The target was a bacterial PilZ domain-containing protein.

Target sequence: MKEKGKATAGYDKNKIIRQVFRLPIDERDNVSIKINGASYDVINIGTNGVGLLIDSDVPFSVDQPLPSIELHLDKDLLKLKGRVVHVSPREFQLICGIEFITPSKKDAEKIMQFLRRHRESLFGEI

Starting binder: SGKELKELKRTAKKFLEMARDGNLTPQEIENFAKQVKEEAKKSPEFAREVIKGLYKTGNEEAIAIFLGVYNQ

Co-folded model of the target and the binder:
Amino acid sequence: MKEKGKATAGYDKNKIIRQVFRLPIDERDNVSIKINGASYDVINIGTNGVGLLIDSDVPFSVDQPLPSIELHLDKDLLKLKGRVVHVSPREFQLICGIEFITPSKKDAEKIMQFLRRHRESLFGEI
Amino acid sequence: SGKELKELKRTAKKFLEMARDGNLTPQEIENFAKQVKEEAKKSPEFAREVIKGLYKTGNEEAIAIFLGVYNQ
């Protein structure tokens, strides 16, 4: 008994394949960020943005534009624009998600090279 | 290899976070499983903690691949 065999259900294979992944970052991963001259701890990075761990008194708000982001990835310095997309509590601090706005082709390539390089080194062969 | 247990614990934390997010390739899982198996010879408690954490992720593919290598 097959009343539901139509091809309208869930066939978006691009949706299944295109997950947004963030690489976890700690203090030894040679990543730093300045936003309007202030430095913040980066806890993850992906092609579309970064996650920050910030003090509870930092005044970031959802949808806030960030016109001046300086992101250091290993030897590269990237100057980016972004937007705050979420702010949520974590114990005594806040997790702040930032989405990059239309990075240049050159900067996008540097982010992707950083992600590839660091994933390859993270679990390298014994 | 000269890699200290402290560094392997740091890698394990990232591994488990990435497993939770479904953000690991089969090769990455196999490579880390080999490292944990080797370290288990010196620190079986470390290996038990990694495996416990991996089960907590609920990532059945990562569990199957990891244990397939670890139990060889």

All structures and effects on binding described here were computed, not measured.

## Arginine at position 14

With K14→R, the binder was predicted to bind far worse than its parent, the starting design. K14, in the first helix, lay against the target's P24 and L122 and formed salt bridges with D26 and D29. Arginine kept all of this and added a hydrogen bond to the target's H118, while the binder's T11 lost touch with L122. These small changes did not explain so large a drop.

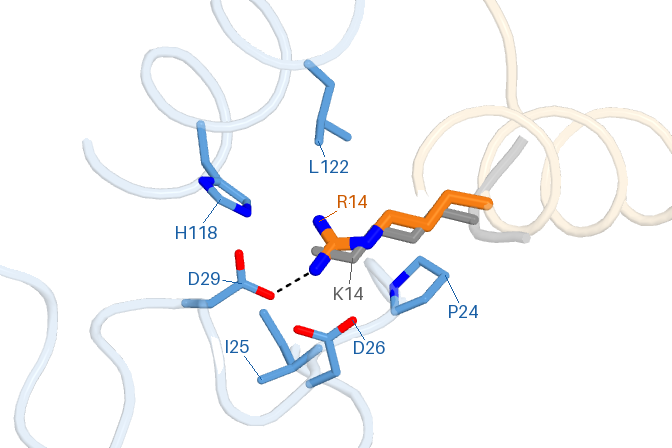
K14→R near P24, D26, D29, H118 and L122, with the old side chain in gray, the new one in orange and target residues in blue. Here and below, any dashes link polar atoms that lie close in one sampled model; the discussion ignores those that don't recur across predictions.

## Arginine at position 24

Predicted affinity fell sharply with L24→R. This leucine, in the loop between the binder's first two helices, rested on the target's F123. The variant could not be placed reliably on the target, perhaps because a charged group suited that hydrophobic contact poorly.

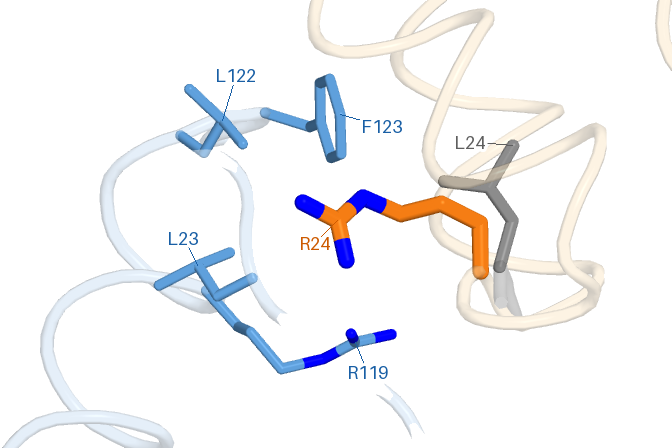
L24→R overlaid on the parent's pose, near the target's L23, R119, L122 and F123.

## Tyrosine at position 10

R10→Y left predicted affinity about where it was. In the first helix, R10 formed salt bridges with the target's D26 and D29, but also sat against the like-charged R28. Tyrosine hydrogen-bonded to both aspartates and packed against D26, R28 and L122. The binder's K3 and K14 gained hydrogen bonds to the target's backbone, though K14 lost its salt bridge to D26. Gains and losses apparently balanced, and the arginine stayed.

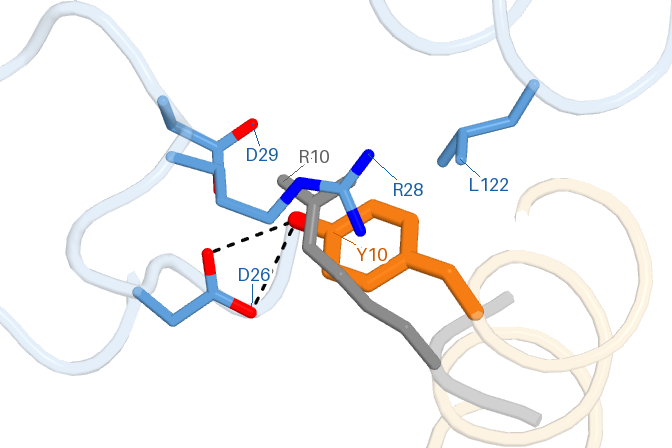
R10→Y beside the target's D26, R28, D29 and L122.

## Phenylalanine at position 24

The L24→F variant was predicted to bind worse. Like leucine, the ring contacted the target's F123, but the binder shifted. Its K14 gained a hydrogen bond to the backbone of the target's P24, while its N23 lost hydrogen bonds to R119 and the R22 backbone. The extra bulk may have disturbed the loop's fit.

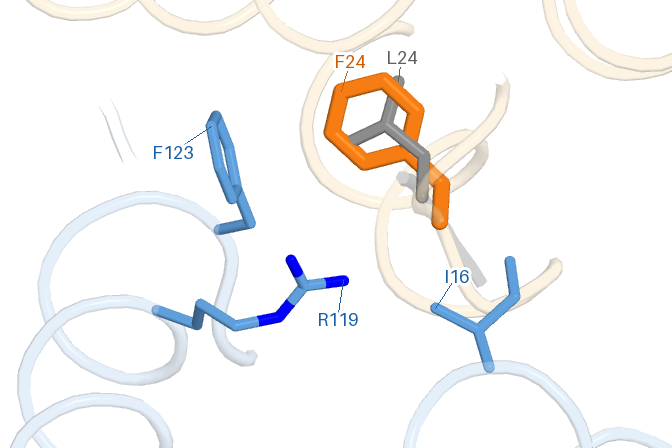
L24→F near the target's I16, R119 and F123, with the parent overlaid on the new pose.

## Glutamine at position 7

E7→Q made no real difference to predicted binding and was not kept. E7, early in the first helix, formed a salt bridge with the target's R28. Neutral glutamine found no lasting partner, while the binder's E28 gained packing against the target's R119. The lost bridge seemed to have been worth little.

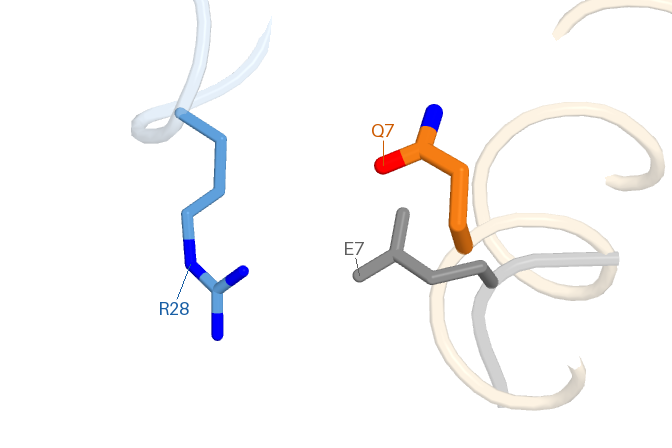
E7→Q and the target's R28.

## Lysine at position 32

F32→K brought a steep fall in predicted affinity. F32, in the second helix, packed against the target's F123. Lysine still touched that ring and hydrogen-bonded to the L122 backbone, but the binder's T11 lost contact with F123. A flexible, charged chain was probably a poor substitute for an aromatic face.

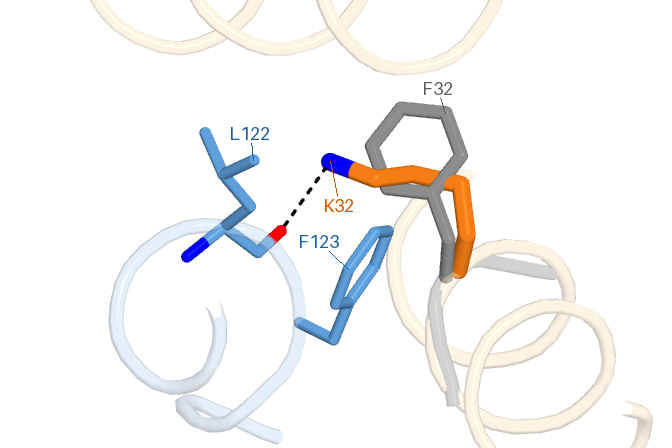
F32→K by the target's L122 and F123, with the parent superimposed on the new pose.

## Glutamate at position 24

After L24→E, the binder was predicted to bind much worse. Where leucine had met the target's F123, glutamate gave no dependable model of the complex. With both charges now tried, this loop position appeared to need a nonpolar side chain.

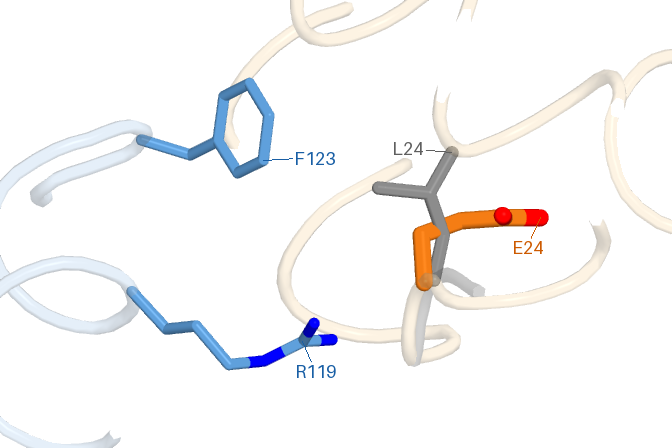
L24→E superimposed on the parent's pose, beside the target's R119 and F123.

## Tryptophan at position 11

T11→W lowered predicted affinity greatly. The small threonine in the first helix fitted against the target's L122 and F123. With tryptophan, the binder's placement became uncertain, plausibly because there was too little room for the double ring.

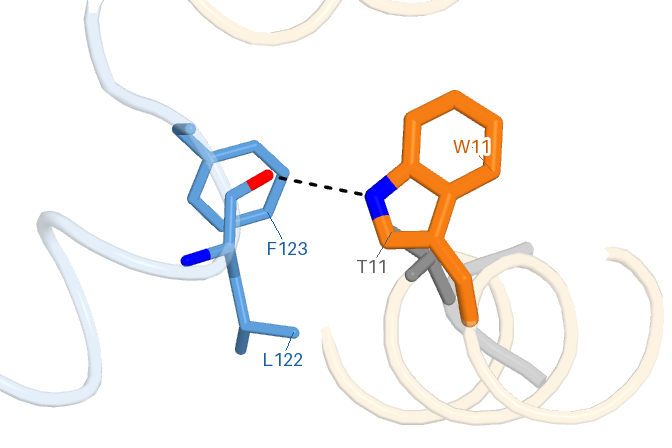
T11→W next to the target's L122 and F123.

## Alanine at position 7

The E7→A variant was predicted to bind about as well as the parent, which was retained. Alanine gave up the salt bridge to the target's R28, the binder shifted, and its T11 lost contact with the target's L122. As with glutamine, the bridge looked dispensable.

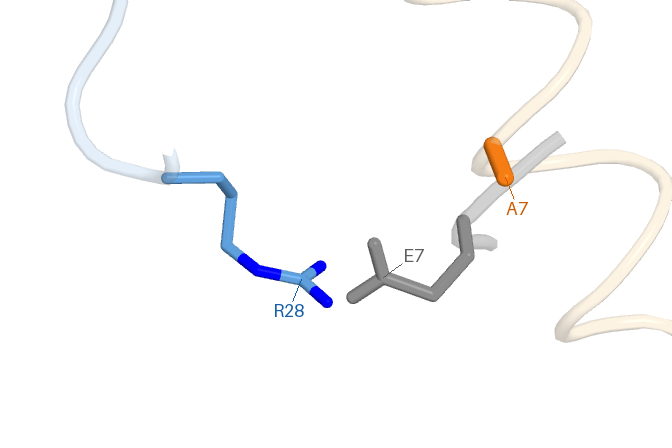
E7→A with the target's R28.

## Leucine at position 14

Predicted affinity dropped a long way with K14→L. Lysine had offered a hydrocarbon stem to the target's P24 and L122, and a charged tip to D26 and D29. Leucine could form no salt bridges, but with no trustworthy bound structure, the cause of the drop remained unclear.

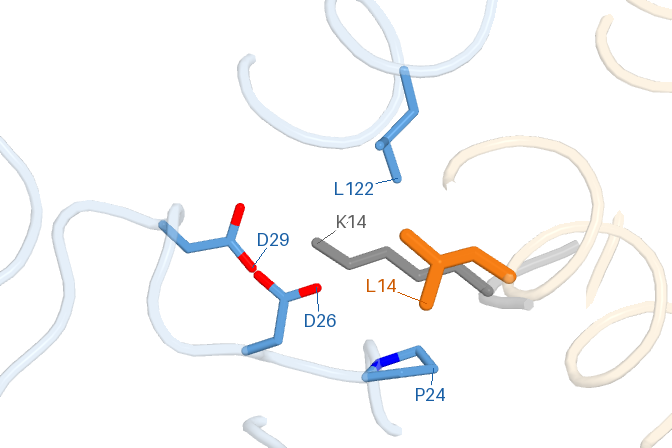
K14→L among the target's P24, D26, D29 and L122.

## Leucine at position 15

F15→L was predicted to make binding worse. The first-helix phenylalanine had contacted the target's F123, and leucine touched both L122 and F123 from a shifted pose. The binder's M18 traded the target's L23 and F123 for R119 and L122, and its T11 also lost F123. The larger ring may have held this hydrophobic cluster in register.

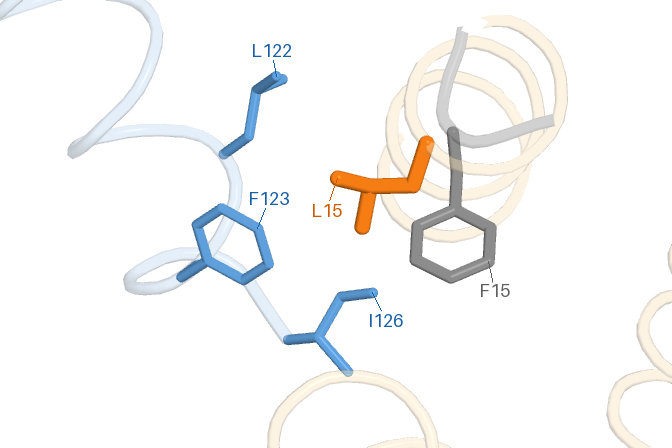
F15→L near the target's L122, F123 and I126.

## Isoleucine at position 14

With K14→I, predicted affinity was essentially unchanged, and lysine was kept. Isoleucine preserved the packing on the target's P24 and L122 without either salt bridge. The binder's N31 gave up packing on F123 and gained a hydrogen bond to the G124 backbone. Positive charge therefore seemed optional here. Side-chain shape may have mattered more, although the contacts did not show why isoleucine was tolerated when leucine and arginine were not.

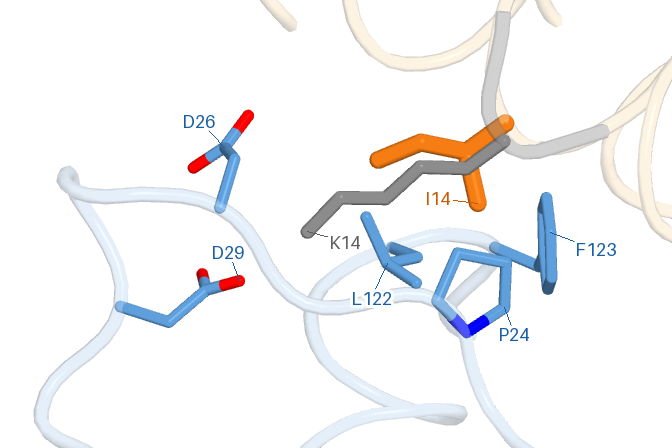
K14→I with the target's P24, D26, D29, L122 and F123.

## Aspartate at position 10

The R10→D variant was predicted to bind far worse. No convincing complex emerged to replace the one in which arginine paired with the target's D26 and D29. Since neutral tyrosine had been tolerated, repulsion from those aspartates was a likelier cause than the loss of positive charge alone.

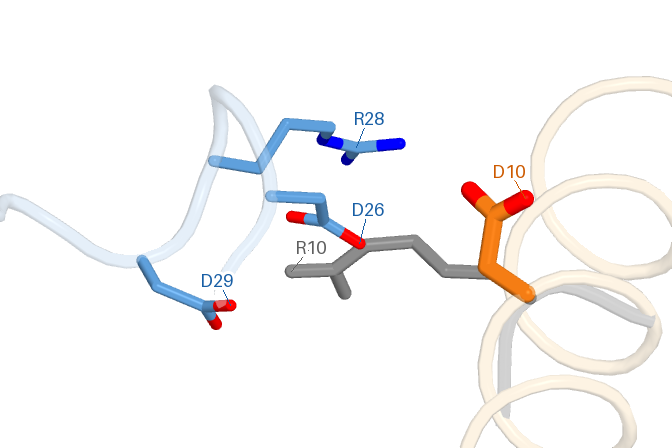
R10→D placed on the parent's pose, near the target's D26, R28 and D29.

## Lysine at position 7

Predicted affinity rose with E7→K, and this variant became the parent. The salt bridge to the target's R28 disappeared, lysine made no persistent contact, and the binder's N31 stopped packing against F123. None of that explained the gain. Glutamine and alanine had removed the same negative charge without benefit, so the added positive charge may have helped, perhaps through longer-range attraction to the target's D26 and D29.

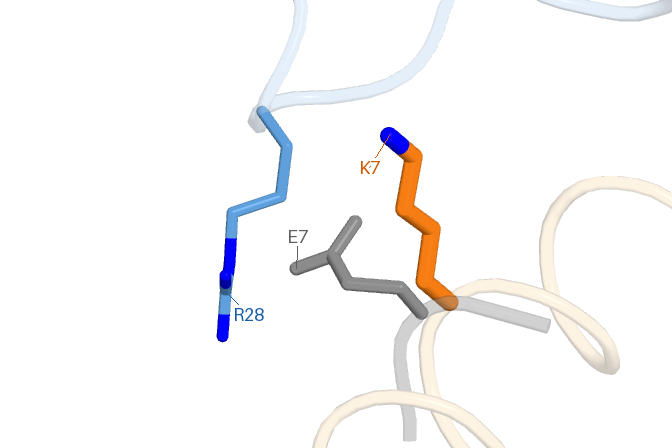
E7→K alongside the target's R28.

## Asparagine at position 28

Adding E28→N to the new parent cut predicted affinity severely. The binder's E28, in the second helix, formed a salt bridge with the target's R119 and lay against F123. Asparagine, shorter and uncharged, left the complex poorly defined. Unlike the bridge at position 7, this one may have been important, though charge and reach were lost together.

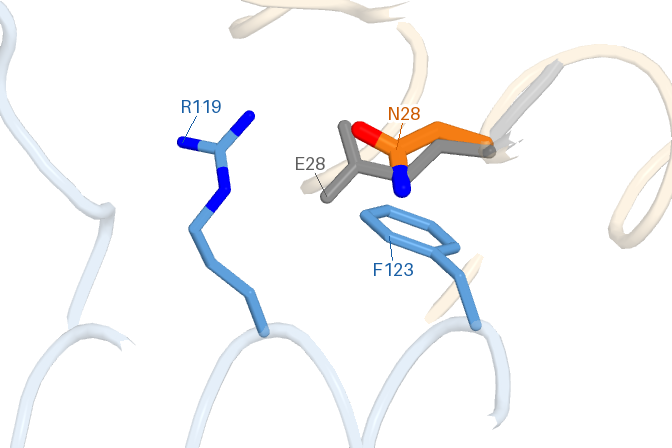
E28→N overlaid on the parent's pose, with the target's R119 and F123.

## Arginine at position 35

The Q35→R variant was predicted to bind better and took over as parent, carrying K7 with it. Q35, in the second helix, had only grazed the target's L122 and F123 in the previous parent. Arginine hydrogen-bonded to the L122 backbone and packed against I126. Its length probably allowed both, with the tip donating to a carbonyl and the stem offering nonpolar surface.

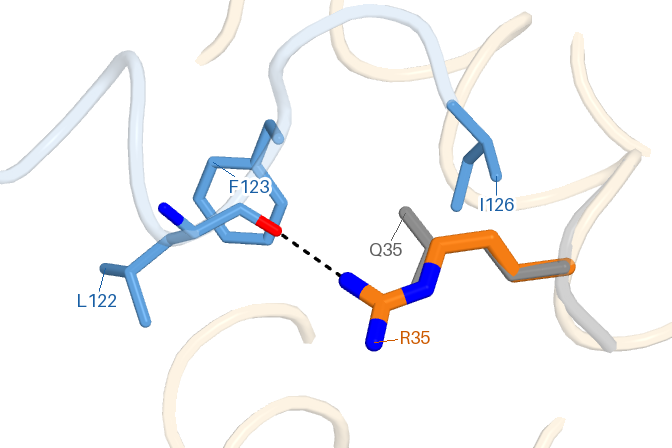
Q35→R by the target's L122, F123 and I126.

## Alanine at position 24

L24→A caused a large fall in predicted affinity. Alanine lost leucine's contact with the target's F123 and merely brushed R119. The binder shifted, its T11 came away from F123, and its N31 and R35 lost their hydrogen bonds to the target's backbone. Taken together, the substitutions here suggested that the loop needed a hydrophobic side chain of about leucine's size.

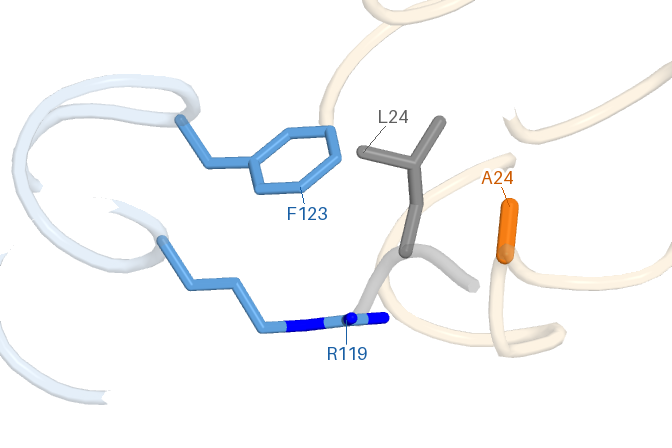
L24→A near the target's R119 and F123.

## Phenylalanine at position 11

With T11→F, the binder was predicted to bind worse. The ring kept threonine's contacts with the target's L122 and F123 and added I126, but the pose moved. The binder's F32 switched from F123 to I126, N31 and R35 lost their backbone hydrogen bonds, and R10 came close to the target's like-charged R28. As with tryptophan, bulk seemed to be the problem, here by displacing the second helix's contacts.

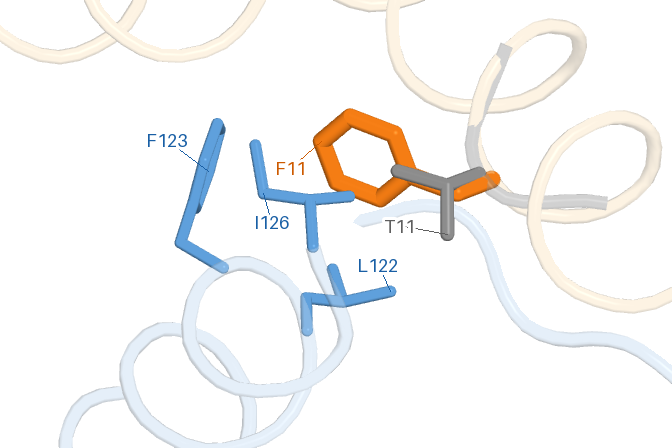
T11→F with the target's L122, F123 and I126, and the parent overlaid on the new pose.

## What the predictions favored

The best design was E7→K + Q35→R. It was predicted to bind far better than the starting binder, with a confidently modelled interface.

Final binder: SGKELKKLKRTAKKFLEMARDGNLTPQEIENFAKRVKEEAKKSPEFAREVIKGLYKTGNEEAIAIFLGVYNQ

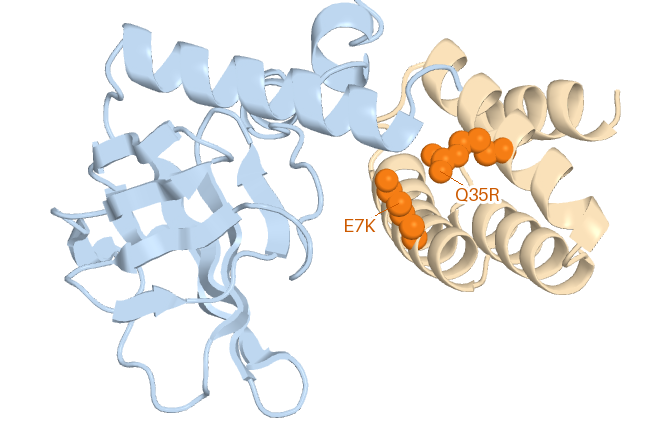
The whole final complex, with the target in pale blue, the binder in pale orange and the mutated side chains as orange spheres.

Above all, the predictions favored a close-fitting enclosure for the target's F123. The binder built it from a small residue at 11, aromatic rings at 15 and 32, leucine at 24 and the untested M18. Polar contacts surrounded it: E28 paired with the target's R119, the untested N23 and N31 supplied hydrogen bonds, and a long arginine at 35 reached the L122 backbone and I126.

Facing the target's D26 and D29, the models accepted a hydrogen-bond donor at binder position 10, either arginine or tyrosine. They accepted lysine or isoleucine at 14, against P24 and L122, and preferred lysine at 7 despite its lack of steady contacts.

The changes predicted to weaken binding, and so to avoid, were large rings at 11, charge or a marked change of size at 24, leucine at 15, lysine at 32, asparagine at 28, aspartate at 10, and arginine or leucine at 14.